# Seventeen Mutants of a Nanobody Against a DUF2750 Protein

The target is the DUF2750 domain-containing protein from Microbulbifer agarilyticus, and the binder is a nanobody.

Target sequence: MDDTPEEAQQRHLLFMQHLIEHGVAWALHNGEGLANWQTGDGDLLLPLWSSCNAAESALANFEGYEPIQIGKKDLLDQVLPAAESHGMWIGTNLNSSLAGLDVPAAYLKEVVSSGRSS

Starting binder sequence: QVQLVESGGSLVQPGGSLRLSCAASGRTSRVKIMGWFRQAPGKEREFVAAISLSDGSTNYADSAKGRFTLSRDNTKNTVYLQMNSLKPDDTAVYYCAAGSEGVYPYNELIYFYWGQGTQVTVSS

The two are predicted to dock like this:
């Protein structure tokens, strides 16, 4: 199922507002690492979600993965710095077909560290 | 990855005109919208205008409609804000912003690159 620009933007805004307010995110993990893939234009994409239910909606795309909540300390100290060092983009509340908006990892790192948008 | 540099801010008299420029450099392939926000002293930053790089459509805040025109140089990664009939209330730092394509370009949270700002002062 494809996505509409309105739906993608609404999920993105929900993710950003939740991240600013709480500093936490959900990812999918298989015991060795977080789900990520290379997009068609060669960029690495790491999906994050604002809730467990949102992350669960994408599970059919990943064998052996489970939702995991990433707290503010882990986002700032580990996940976002690693993503930034690899030039990764963060998919924000991607839907069950992995469609949606994305932003640079460096931008999210700044948002979490400041508690505000840019 | 992307640097946005604004220019063109100046002191101008009421009723005057000014043209702001914003040049984007770096890896711009994922930038799908560019726009302008402004922040007056003591006020929150507010949307002014945006242009979709996908289809060229423009959106303006009510305070800008009829006075400001946003355009893009197709051969450069540059957008321009032509501001006519300037009023003291237009005094602000004007920020260029770039980000994801969006249905509602008014929300700052769809813009993930920001310039440092250029000062516009409208005073006699």
């Amino acid at each position: 199922m494809d996505d509409t620009p309105e739906e993608a933007q609404q999920r993105h805004l929900l993710f950003m507002q939740h991240l600013i307010e709480h500093g936490v995110a959900w990812a999918l993990h298989n015991g060795e690492g977080l789900a990520n893939w290379q997009t068609g234009d060669g960029d690495l994409l790491l999906p994050l979600w604002s809730s467990c239910n949102a992350a669960e909606s994408a599970l059919a795309n990943f064998e052996g993965y489970e939702p995991i909540q990433i707290g503010k300390k882990d986002l700032l100290d580990q996940v976002l710095p690693a993503a930034e060092s690899h030039g990764m983009w963060i998919g924000t509340n991607l839907n069950s077909s992995l469609a949606g908006l994305d932003v640079p990892a460096a931008y999210l790192k700044e948002v979490v560290s400041s508690g505000r948008s840019s | 990855q992307v640097q946005l540099v604004e220019s063109g801010g100046s002191l101008v008299q009421p009723g005057g005109s000014l043209r702001l420029s914003c040049a984007a450099s770096g890896r711009t392939s994922r930038v799908k919208i560019m726009g302008w926000f402004r922040q007056a002293p003591g006020k929150e930053r507010e949307f002014v205008a945006a242009i979709s790089l996908s289809d060229g459509s423009t959106n303006y805040a009510d305070s800008a409609k009829g006075r400001f025109t946003l355009s893009r140089d197709n051969t450069k990664n540059t957008v321009y804000l032509q501001m006519n009939s300037l009023k003291p209330d237009d005094t602000a730092v004007y920020y260029c912003a770039a980000g994801s394509e969006g249905v509602y370009p008014y929300n700052e949270l769809i813009y993930f690159y920001w310039g440092q700002g250029t000062q516009v002062t409208v005073s006699s």

Everything reported here about structure or binding was calculated, and nothing was measured at the bench.

1. Introducing tyrosine 104 to leucine into the starting binder lowered its predicted affinity for the target. Residue 104 sits in CDR3, the binder's third variable loop. Tyr104 had made a backbone hydrogen bond to the target's Gln9; Leu104 only rested against Gln9, and that bond was gone. Elsewhere, the binder's Arg30 lost its salt bridge with the target's Asp41, and Leu109 lost its packing on Ser117. My inference is that a little greasy contact did not repay the lost polar ones. The starting design stayed the best design so far.

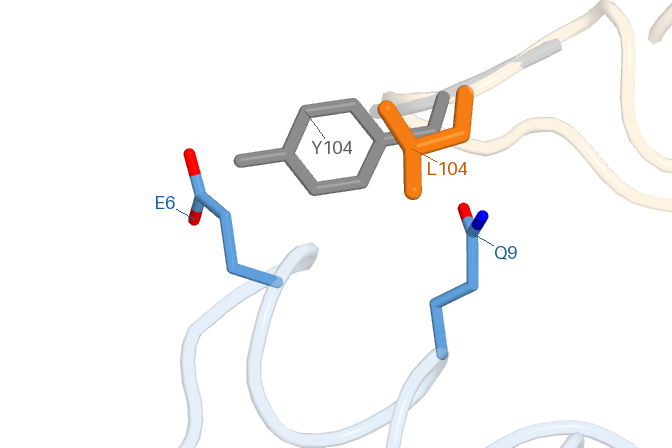
Tyrosine 104 to leucine, with the old side chain in gray, the new one in orange, and the target's Glu6 and Gln9 in blue. Each close-up shows one of several predicted models, with close polar atoms joined by dashes; the text goes by what most predictions agree on, which may be fewer bonds.

2. Flagging valine 103 to phenylalanine, again on the starting design: probably indistinguishable from the best design so far, by prediction. This CDR3 neighbor packed on the target's Pro5 and Glu6 and made a backbone hydrogen bond to Gln9. Phe103 did all of that too. The one loss was Leu109's packing on Ser117. Presumably the larger ring was simply accommodated, since it reached nothing new. The mutation was not carried forward.

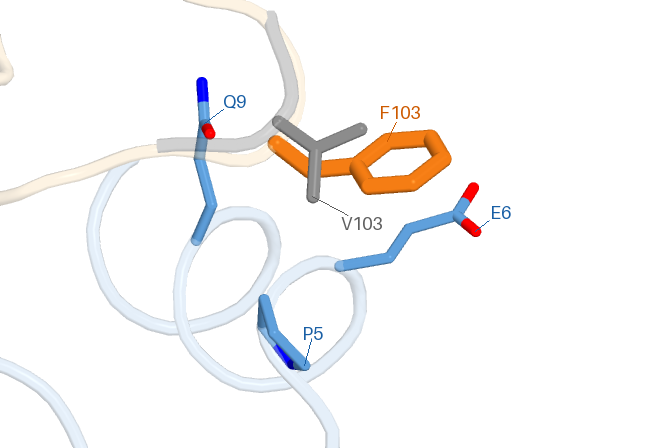
Valine 103 to phenylalanine, shown with the target's Pro5, Glu6 and Gln9.

3. Tagged with three CDR3 mutations, proline 105 to isoleucine, asparagine 107 to aspartate and phenylalanine 112 to tyrosine, the binder was now predicted to bind the target more readily. Residue 105 had no steady target contact before or after. Asp107 touched the target's Leu13 more weakly than Asn107 had. Tyr112 kept Phe112's packing on Trp89, Val103, Pro104 and Tyr107. The gains came nearby: Glu101 formed a backbone hydrogen bond to Gln9, and Tyr104 bonded to and packed on Gln10. Against that, Val103 lost Pro5 and Ile110 lost Gln9. The added polar contacts may have helped, but the three mutations cannot be separated. All three were carried forward.

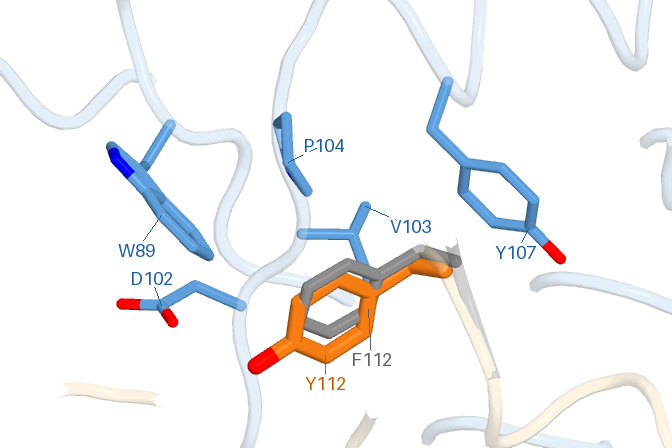
Phenylalanine 112 to tyrosine, shown with the target's Trp89, Asp102, Val103, Pro104 and Tyr107.

4. Introducing serine 100 to proline, tyrosine 104 to leucine and tyrosine 111 to phenylalanine together raised the binder's predicted affinity for the target. All three lie in CDR3. Tyr104 had packed on the target's Gln9, Gln10 and Leu13, with hydrogen bonds to Gln9 and Gln10. Leu104 moved its packing to Pro5 and Glu6 and kept the backbone bond to Gln9, the bond that went missing when leucine was tried alone on the starting design. Gly102 and Ile105 gained backbone bonds to Gln9, while Glu101 and Val103 lost theirs. Pro100 made less of the target's Leu101 than Ser100 had, and residue 111 stayed only lightly in touch with Tyr107. Leucine may suit this setting better than the first, though its partners could deserve the credit. All three mutations were kept.

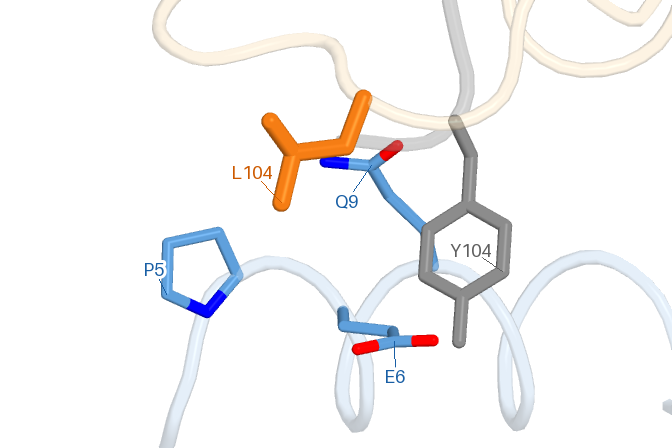
Tyrosine 104 to leucine, with the old binder laid onto the new pose, beside the target's Pro5, Glu6 and Gln9.

5. Flagging arginine 27 to lysine, arginine 30 to tyrosine and leucine 104 to methionine: probably much looser than the best design so far, by prediction. The two arginines sit in CDR1, the first variable loop. Arg27 held a salt bridge with the target's Asp43; Arg30 held salt bridges with Asp41, Asp43 and Asp102 and packed on Trp89. The modelling gave no trustworthy placement for this mutant, so its new contacts cannot be read. Tyrosine carries no positive charge to offer three aspartates, which is a likely contributor, but the blame is shared among three mutations. None was kept.

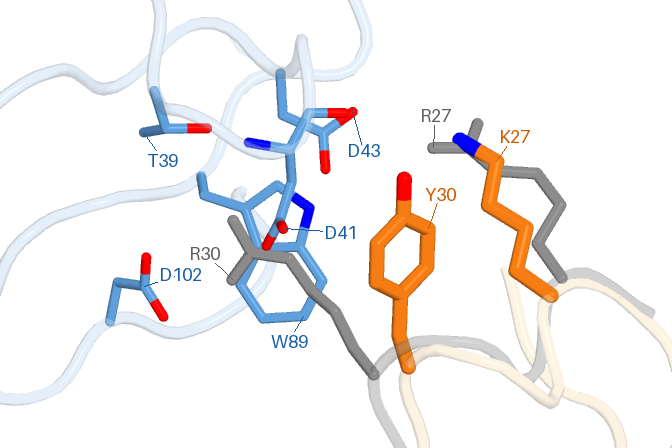
Arginine 30 to tyrosine and arginine 27 to lysine, laid onto the earlier design's pose, with the target's Thr39, Asp41, Asp43, Trp89 and Asp102.

6. Tagged with arginine 30 to leucine, proline 100 to methionine and glutamate 108 to serine, the binder was now predicted to bind the target far less readily. Arg30 again stood to lose its salt bridges with the target's three aspartates. Pro100 had only a light touch on Leu101, and Glu108 an equally light one on Tyr107 and Ser117. Once more the mutant's pose was too uncertain to interpret. Leucine is uncharged and greasy, a poor match for an acidic patch, so residue 30 is a reasonable suspect, though not an isolated one. The best design so far was unchanged.

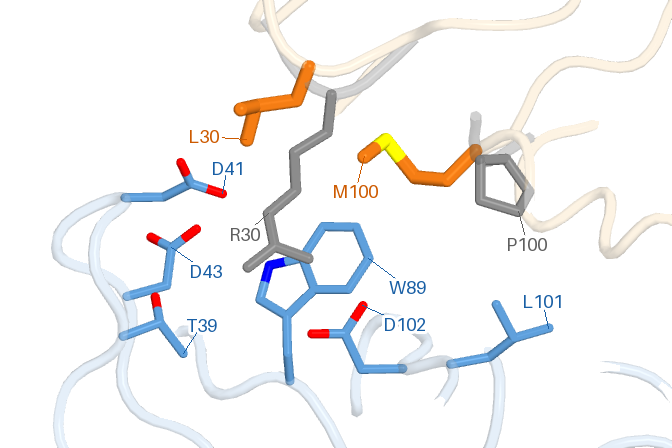
Arginine 30 to leucine and proline 100 to methionine, laid onto the earlier design's pose, near the target's Asp41, Asp43, Trp89, Leu101 and Asp102.

7. Introducing tyrosine 106 to phenylalanine into the binder lowered its predicted affinity for the target. This was a single CDR3 mutation that removed one hydroxyl group. Neither Tyr106 nor Phe106 had a steady contact with the target, and no other contact changed. The contacts therefore don't explain the drop. The hydroxyl might matter within the binder itself, but that is a guess. Tyr106 stayed.

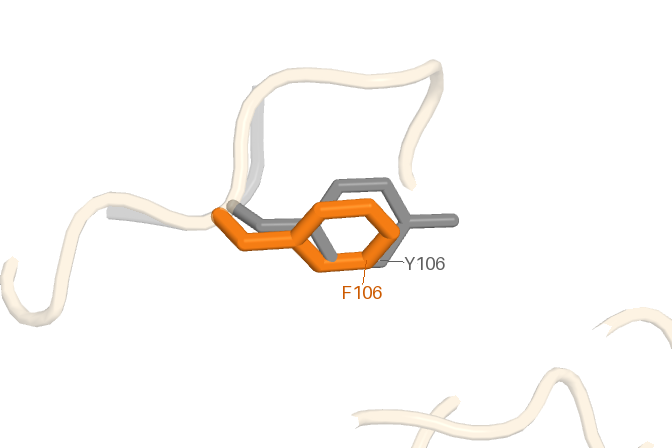
Tyrosine 106 to phenylalanine, with no target residue close enough to be drawn.

8. Flagging arginine 30 to asparagine, phenylalanine 111 to serine and tyrosine 112 to threonine: probably far looser than the best design so far, by prediction. Arg30 had its aspartates and Trp89. Phe111 grazed the target's Tyr107, and Tyr112 packed on Trp89, Val103, Pro104 and Tyr107. No dependable pose came out for the mutant. The set removed a positive charge and two aromatic rings at once, and any of those losses could have hurt. None of the mutations was adopted.

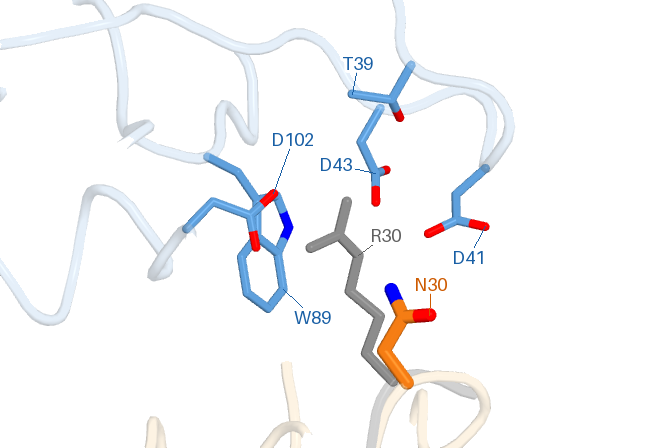
Arginine 30 to asparagine, laid onto the earlier design's pose, with the target's Thr39, Asp41, Asp43, Trp89 and Asp102.

9. Tagged with leucine 109 to isoleucine alone, the binder was now predicted to bind the target far less readily. Leu109, in CDR3, made a backbone hydrogen bond to the target's His12 and packed on Met16, Ile20 and Ser117. Isoleucine is just as greasy and has just as many atoms, but it branches closer to the backbone. That difference in shape may be what mattered, although the mutant's pose was too unsure to show which contacts went. Leu109 stayed.

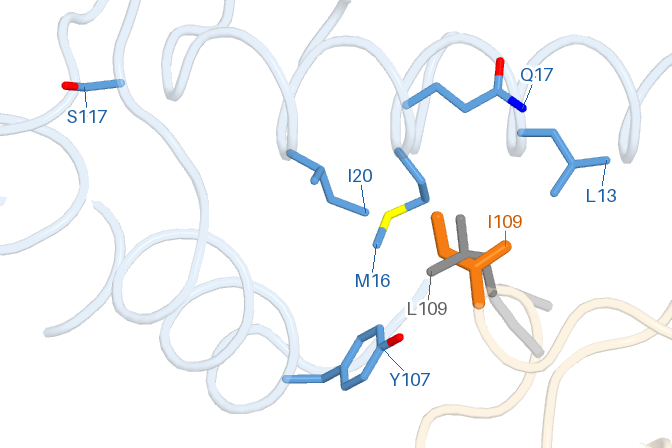
Leucine 109 to isoleucine, shown with the target's Leu13, Met16, Gln17, Ile20, Tyr107 and Ser117.

10. Introducing isoleucine 33 to glutamate into the binder raised its predicted affinity for the target. Residue 33 is in CDR1, and neither side chain had a steady contact with the target. The only gain was elsewhere, where the binder's Ile105 now also packed on the target's Gln10. That is thin evidence, and the contacts don't really account for the improvement. The mutation was carried forward all the same.

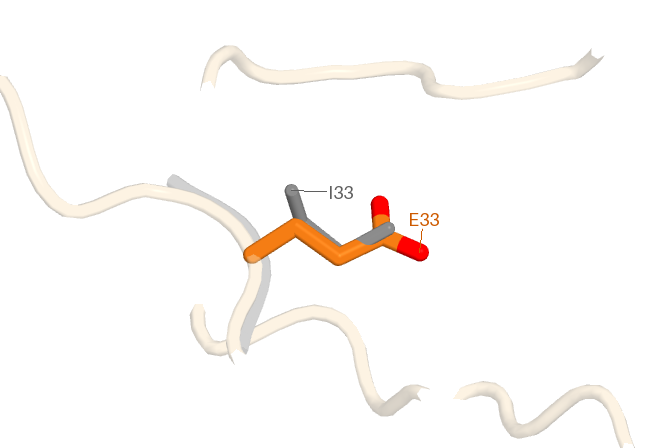
Isoleucine 33 to glutamate, with no target residue close enough to be drawn.

11. Flagging isoleucine 105 to valine, leucine 109 to phenylalanine and tyrosine 112 to leucine: probably far looser than the best design so far, by prediction. Ile105 had packed on the target's Glu6, Gln9, Gln10 and Leu13 and made a backbone hydrogen bond to Gln9. Leu109 had His12, Met16 and Ile20, and Tyr112 had its pocket around Trp89 and Tyr107. The new pose could not be trusted. Replacing Tyr112 cost an aromatic ring, and valine is smaller than isoleucine; either may have contributed. The set was dropped.

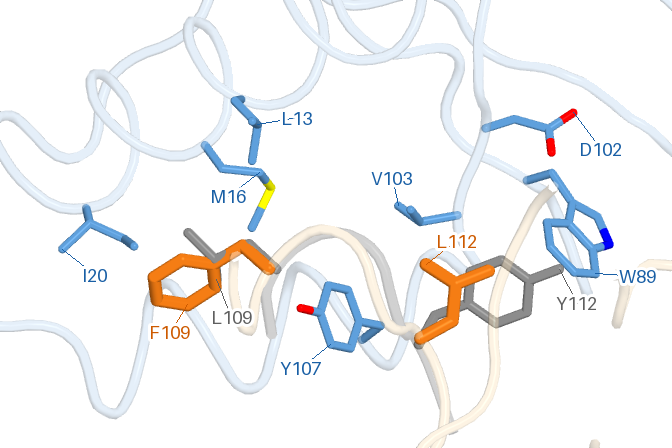
Leucine 109 to phenylalanine and tyrosine 112 to leucine, among the target's Leu13, Met16, Ile20, Trp89, Val103 and Tyr107.

12. Tagged with leucine 104 to alanine, isoleucine 110 to leucine and tyrosine 112 to leucine, the binder was now predicted to bind the target far less readily. Leu104 had packed on the target's Pro5 and Glu6, Ile110 on Gln9 and Leu13, and Tyr112 on its usual four residues. With no reliable pose to inspect, only the old contacts can guide us. Alanine is much smaller than leucine, so it probably gave up packing, but the three effects are tangled. The best design so far held.

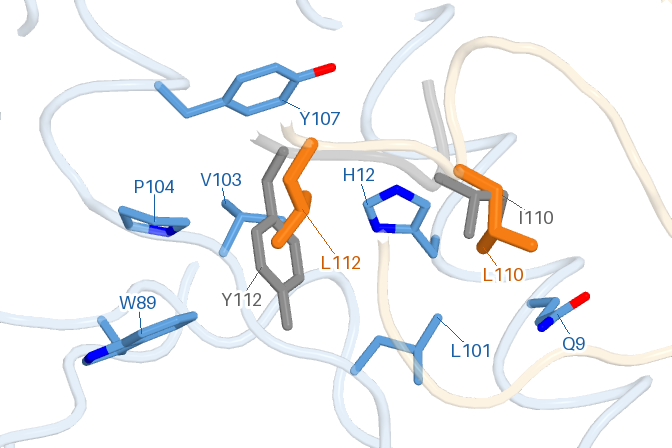
Tyrosine 112 to leucine and isoleucine 110 to leucine, near the target's Gln9, His12, Trp89, Val103, Pro104 and Tyr107.

13. Introducing arginine 27 to tyrosine, leucine 109 to asparagine and phenylalanine 111 to histidine sharply lowered the binder's predicted affinity for the target. Arg27 had its salt bridge with the target's Asp43, Leu109 its packing on Met16 and Ile20, and Phe111 a light touch on Tyr107. The mutant's placement was unclear. Asparagine is polar where the target offers greasy side chains, which probably did not help, yet the lost charge at residue 27 is just as open to suspicion. Nothing was kept.

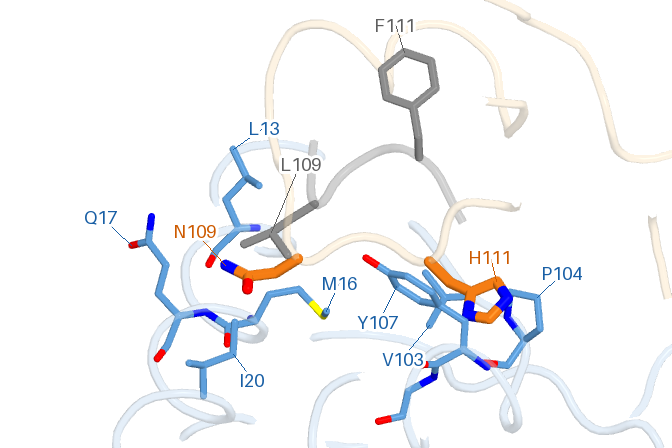
Leucine 109 to asparagine and phenylalanine 111 to histidine, laid onto the earlier design's pose, near the target's Leu13, Met16, Ile20 and Tyr107.

14. Flagging leucine 109 to isoleucine, now in the design carrying Glu33: probably far looser than the best design so far, by prediction. This time the pose was readable. Ile109 kept the backbone hydrogen bond to the target's His12 and packed on Leu13 and Met16, but it no longer reached Ile20. Ile105 also lost its packing on Gln10. The likely reading is that leucine's shape fills this spot in a way isoleucine's does not. Leu109 stayed again.

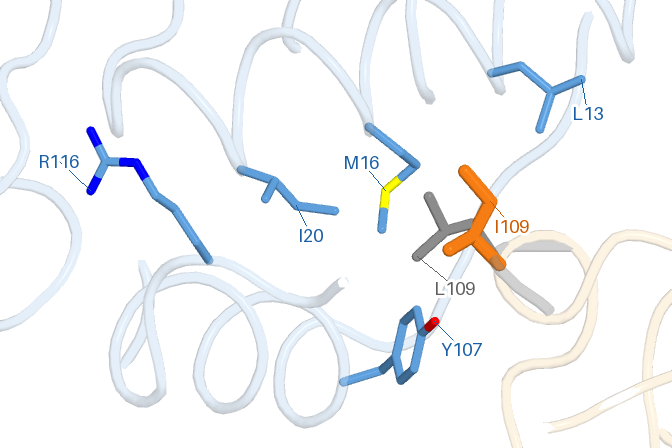
Leucine 109 to isoleucine, shown with the target's Leu13, Met16, Ile20, Tyr107 and Arg116.

15. Tagged with arginine 30 to histidine, valine 103 to histidine and tyrosine 112 to phenylalanine, the binder was now predicted to bind the target far less readily. Arg30 had its three salt bridges, Val103 by now only brushed the target's Gln9, and Tyr112 was packed as before. No firm pose emerged. Histidine is mostly uncharged at neutral pH, so it is a weak stand-in for arginine beside aspartates. That is the likeliest reason on chemistry alone, but the trial does not isolate it. The mutations were set aside.

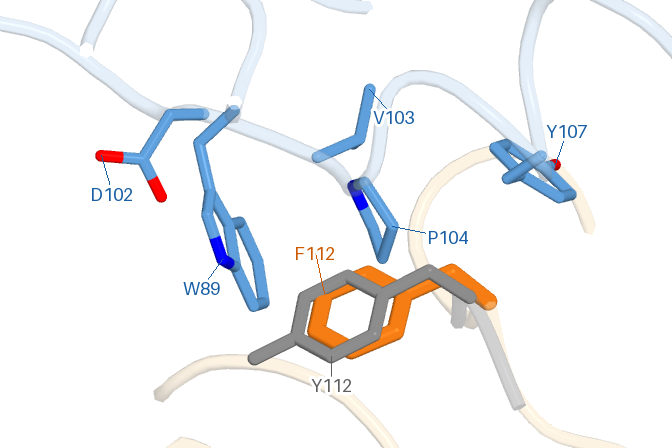
Tyrosine 112 to phenylalanine, shown with the target's Trp89, Asp102, Val103, Pro104 and Tyr107.

16. Introducing leucine 104 to proline, tyrosine 106 to phenylalanine and isoleucine 110 to leucine sharply lowered the binder's predicted affinity for the target. Pro104 lost the backbone hydrogen bond to the target's Gln9 and kept only a faint touch on Glu6. Gly102 lost its bond to Gln9 as well, and Ile105 lost its packing on Gln9 and Gln10. There were gains: Leu110 added His12 to its packing, Pro100 packed on Leu101, and Val103 packed on Pro5 and Gln9. They evidently did not make up for the damage around Gln9, whichever mutation began it. The best design so far stood.

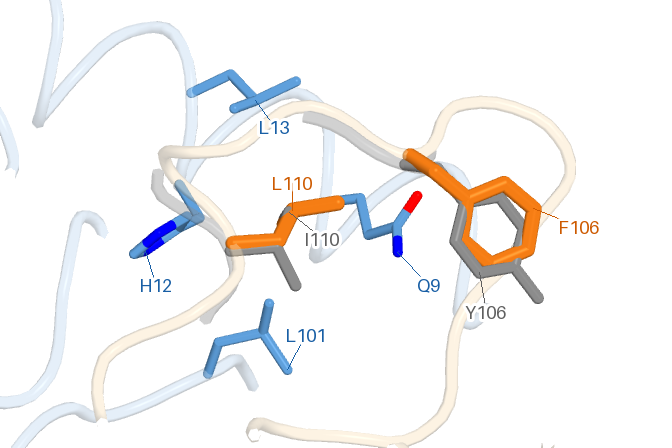
Isoleucine 110 to leucine and tyrosine 106 to phenylalanine, near the target's Gln9, His12, Leu13 and Leu101.

17. Flagging leucine 109 to phenylalanine, on its own: probably indistinguishable from the best design so far, by prediction. Phe109 kept the backbone hydrogen bond to the target's His12 and the packing on Met16 and Ile20. A larger greasy side chain that still reached Ile20 seems to have been tolerated. It also suggests that phenylalanine 109 alone was not what sank the earlier triple mutant. The mutation was not adopted.

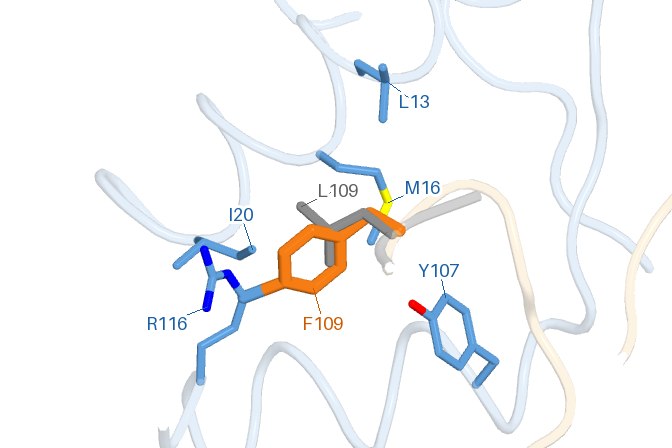
Leucine 109 to phenylalanine, shown with the target's Leu13, Met16, Ile20, Tyr107 and Arg116.

The overall best was therefore the mutant from trial 10. It carries glutamate 33, proline 100, leucine 104, isoleucine 105, aspartate 107, phenylalanine 111 and tyrosine 112, and it is predicted to bind far more tightly than the starting design.

Final binder sequence: QVQLVESGGSLVQPGGSLRLSCAASGRTSRVKEMGWFRQAPGKEREFVAAISLSDGSTNYADSAKGRFTLSRDNTKNTVYLQMNSLKPDDTAVYYCAAGPEGVLIYDELIFYYWGQGTQVTVSS

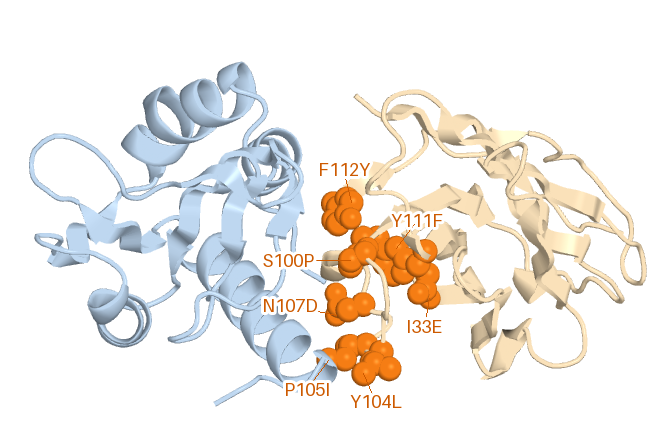
The whole final complex, with the target in pale blue, the binder in pale orange, and the side chains that differ from the start as orange spheres.

So what does this target want from a binder? The predictions favor positive charge facing Asp41, Asp43 and Asp102. Arg30 and Arg27 supply it, and every mutant that replaced either one was predicted to be far worse, though always with other mutations alongside. Around Trp89, Val103, Pro104 and Tyr107, they favor an aromatic ring at residue 112. Tyrosine and phenylalanine made the same contacts there, and which is better remains unsettled; leucine and threonine appeared only in failing combinations.

Against the target's first helices, residue 109 should be greasy and able to reach Ile20. Leucine and phenylalanine looked equivalent, while isoleucine alone was predicted to be much worse both times. Near Gln9, the favored pattern is backbone hydrogen bonding from residues 102, 104 and 105, with greasy side chains at 104, 105 and 110. Leucine 104 did poorly alone in the starting design, so its value seems to depend on its surroundings.

Two positions teach caution. Tyrosine 106 is best left alone and glutamate 33 is worth keeping, although neither touches the target. Above all, the predictions advise against giving up the arginines, putting isoleucine at 109, or disturbing the backbone bonds to Gln9.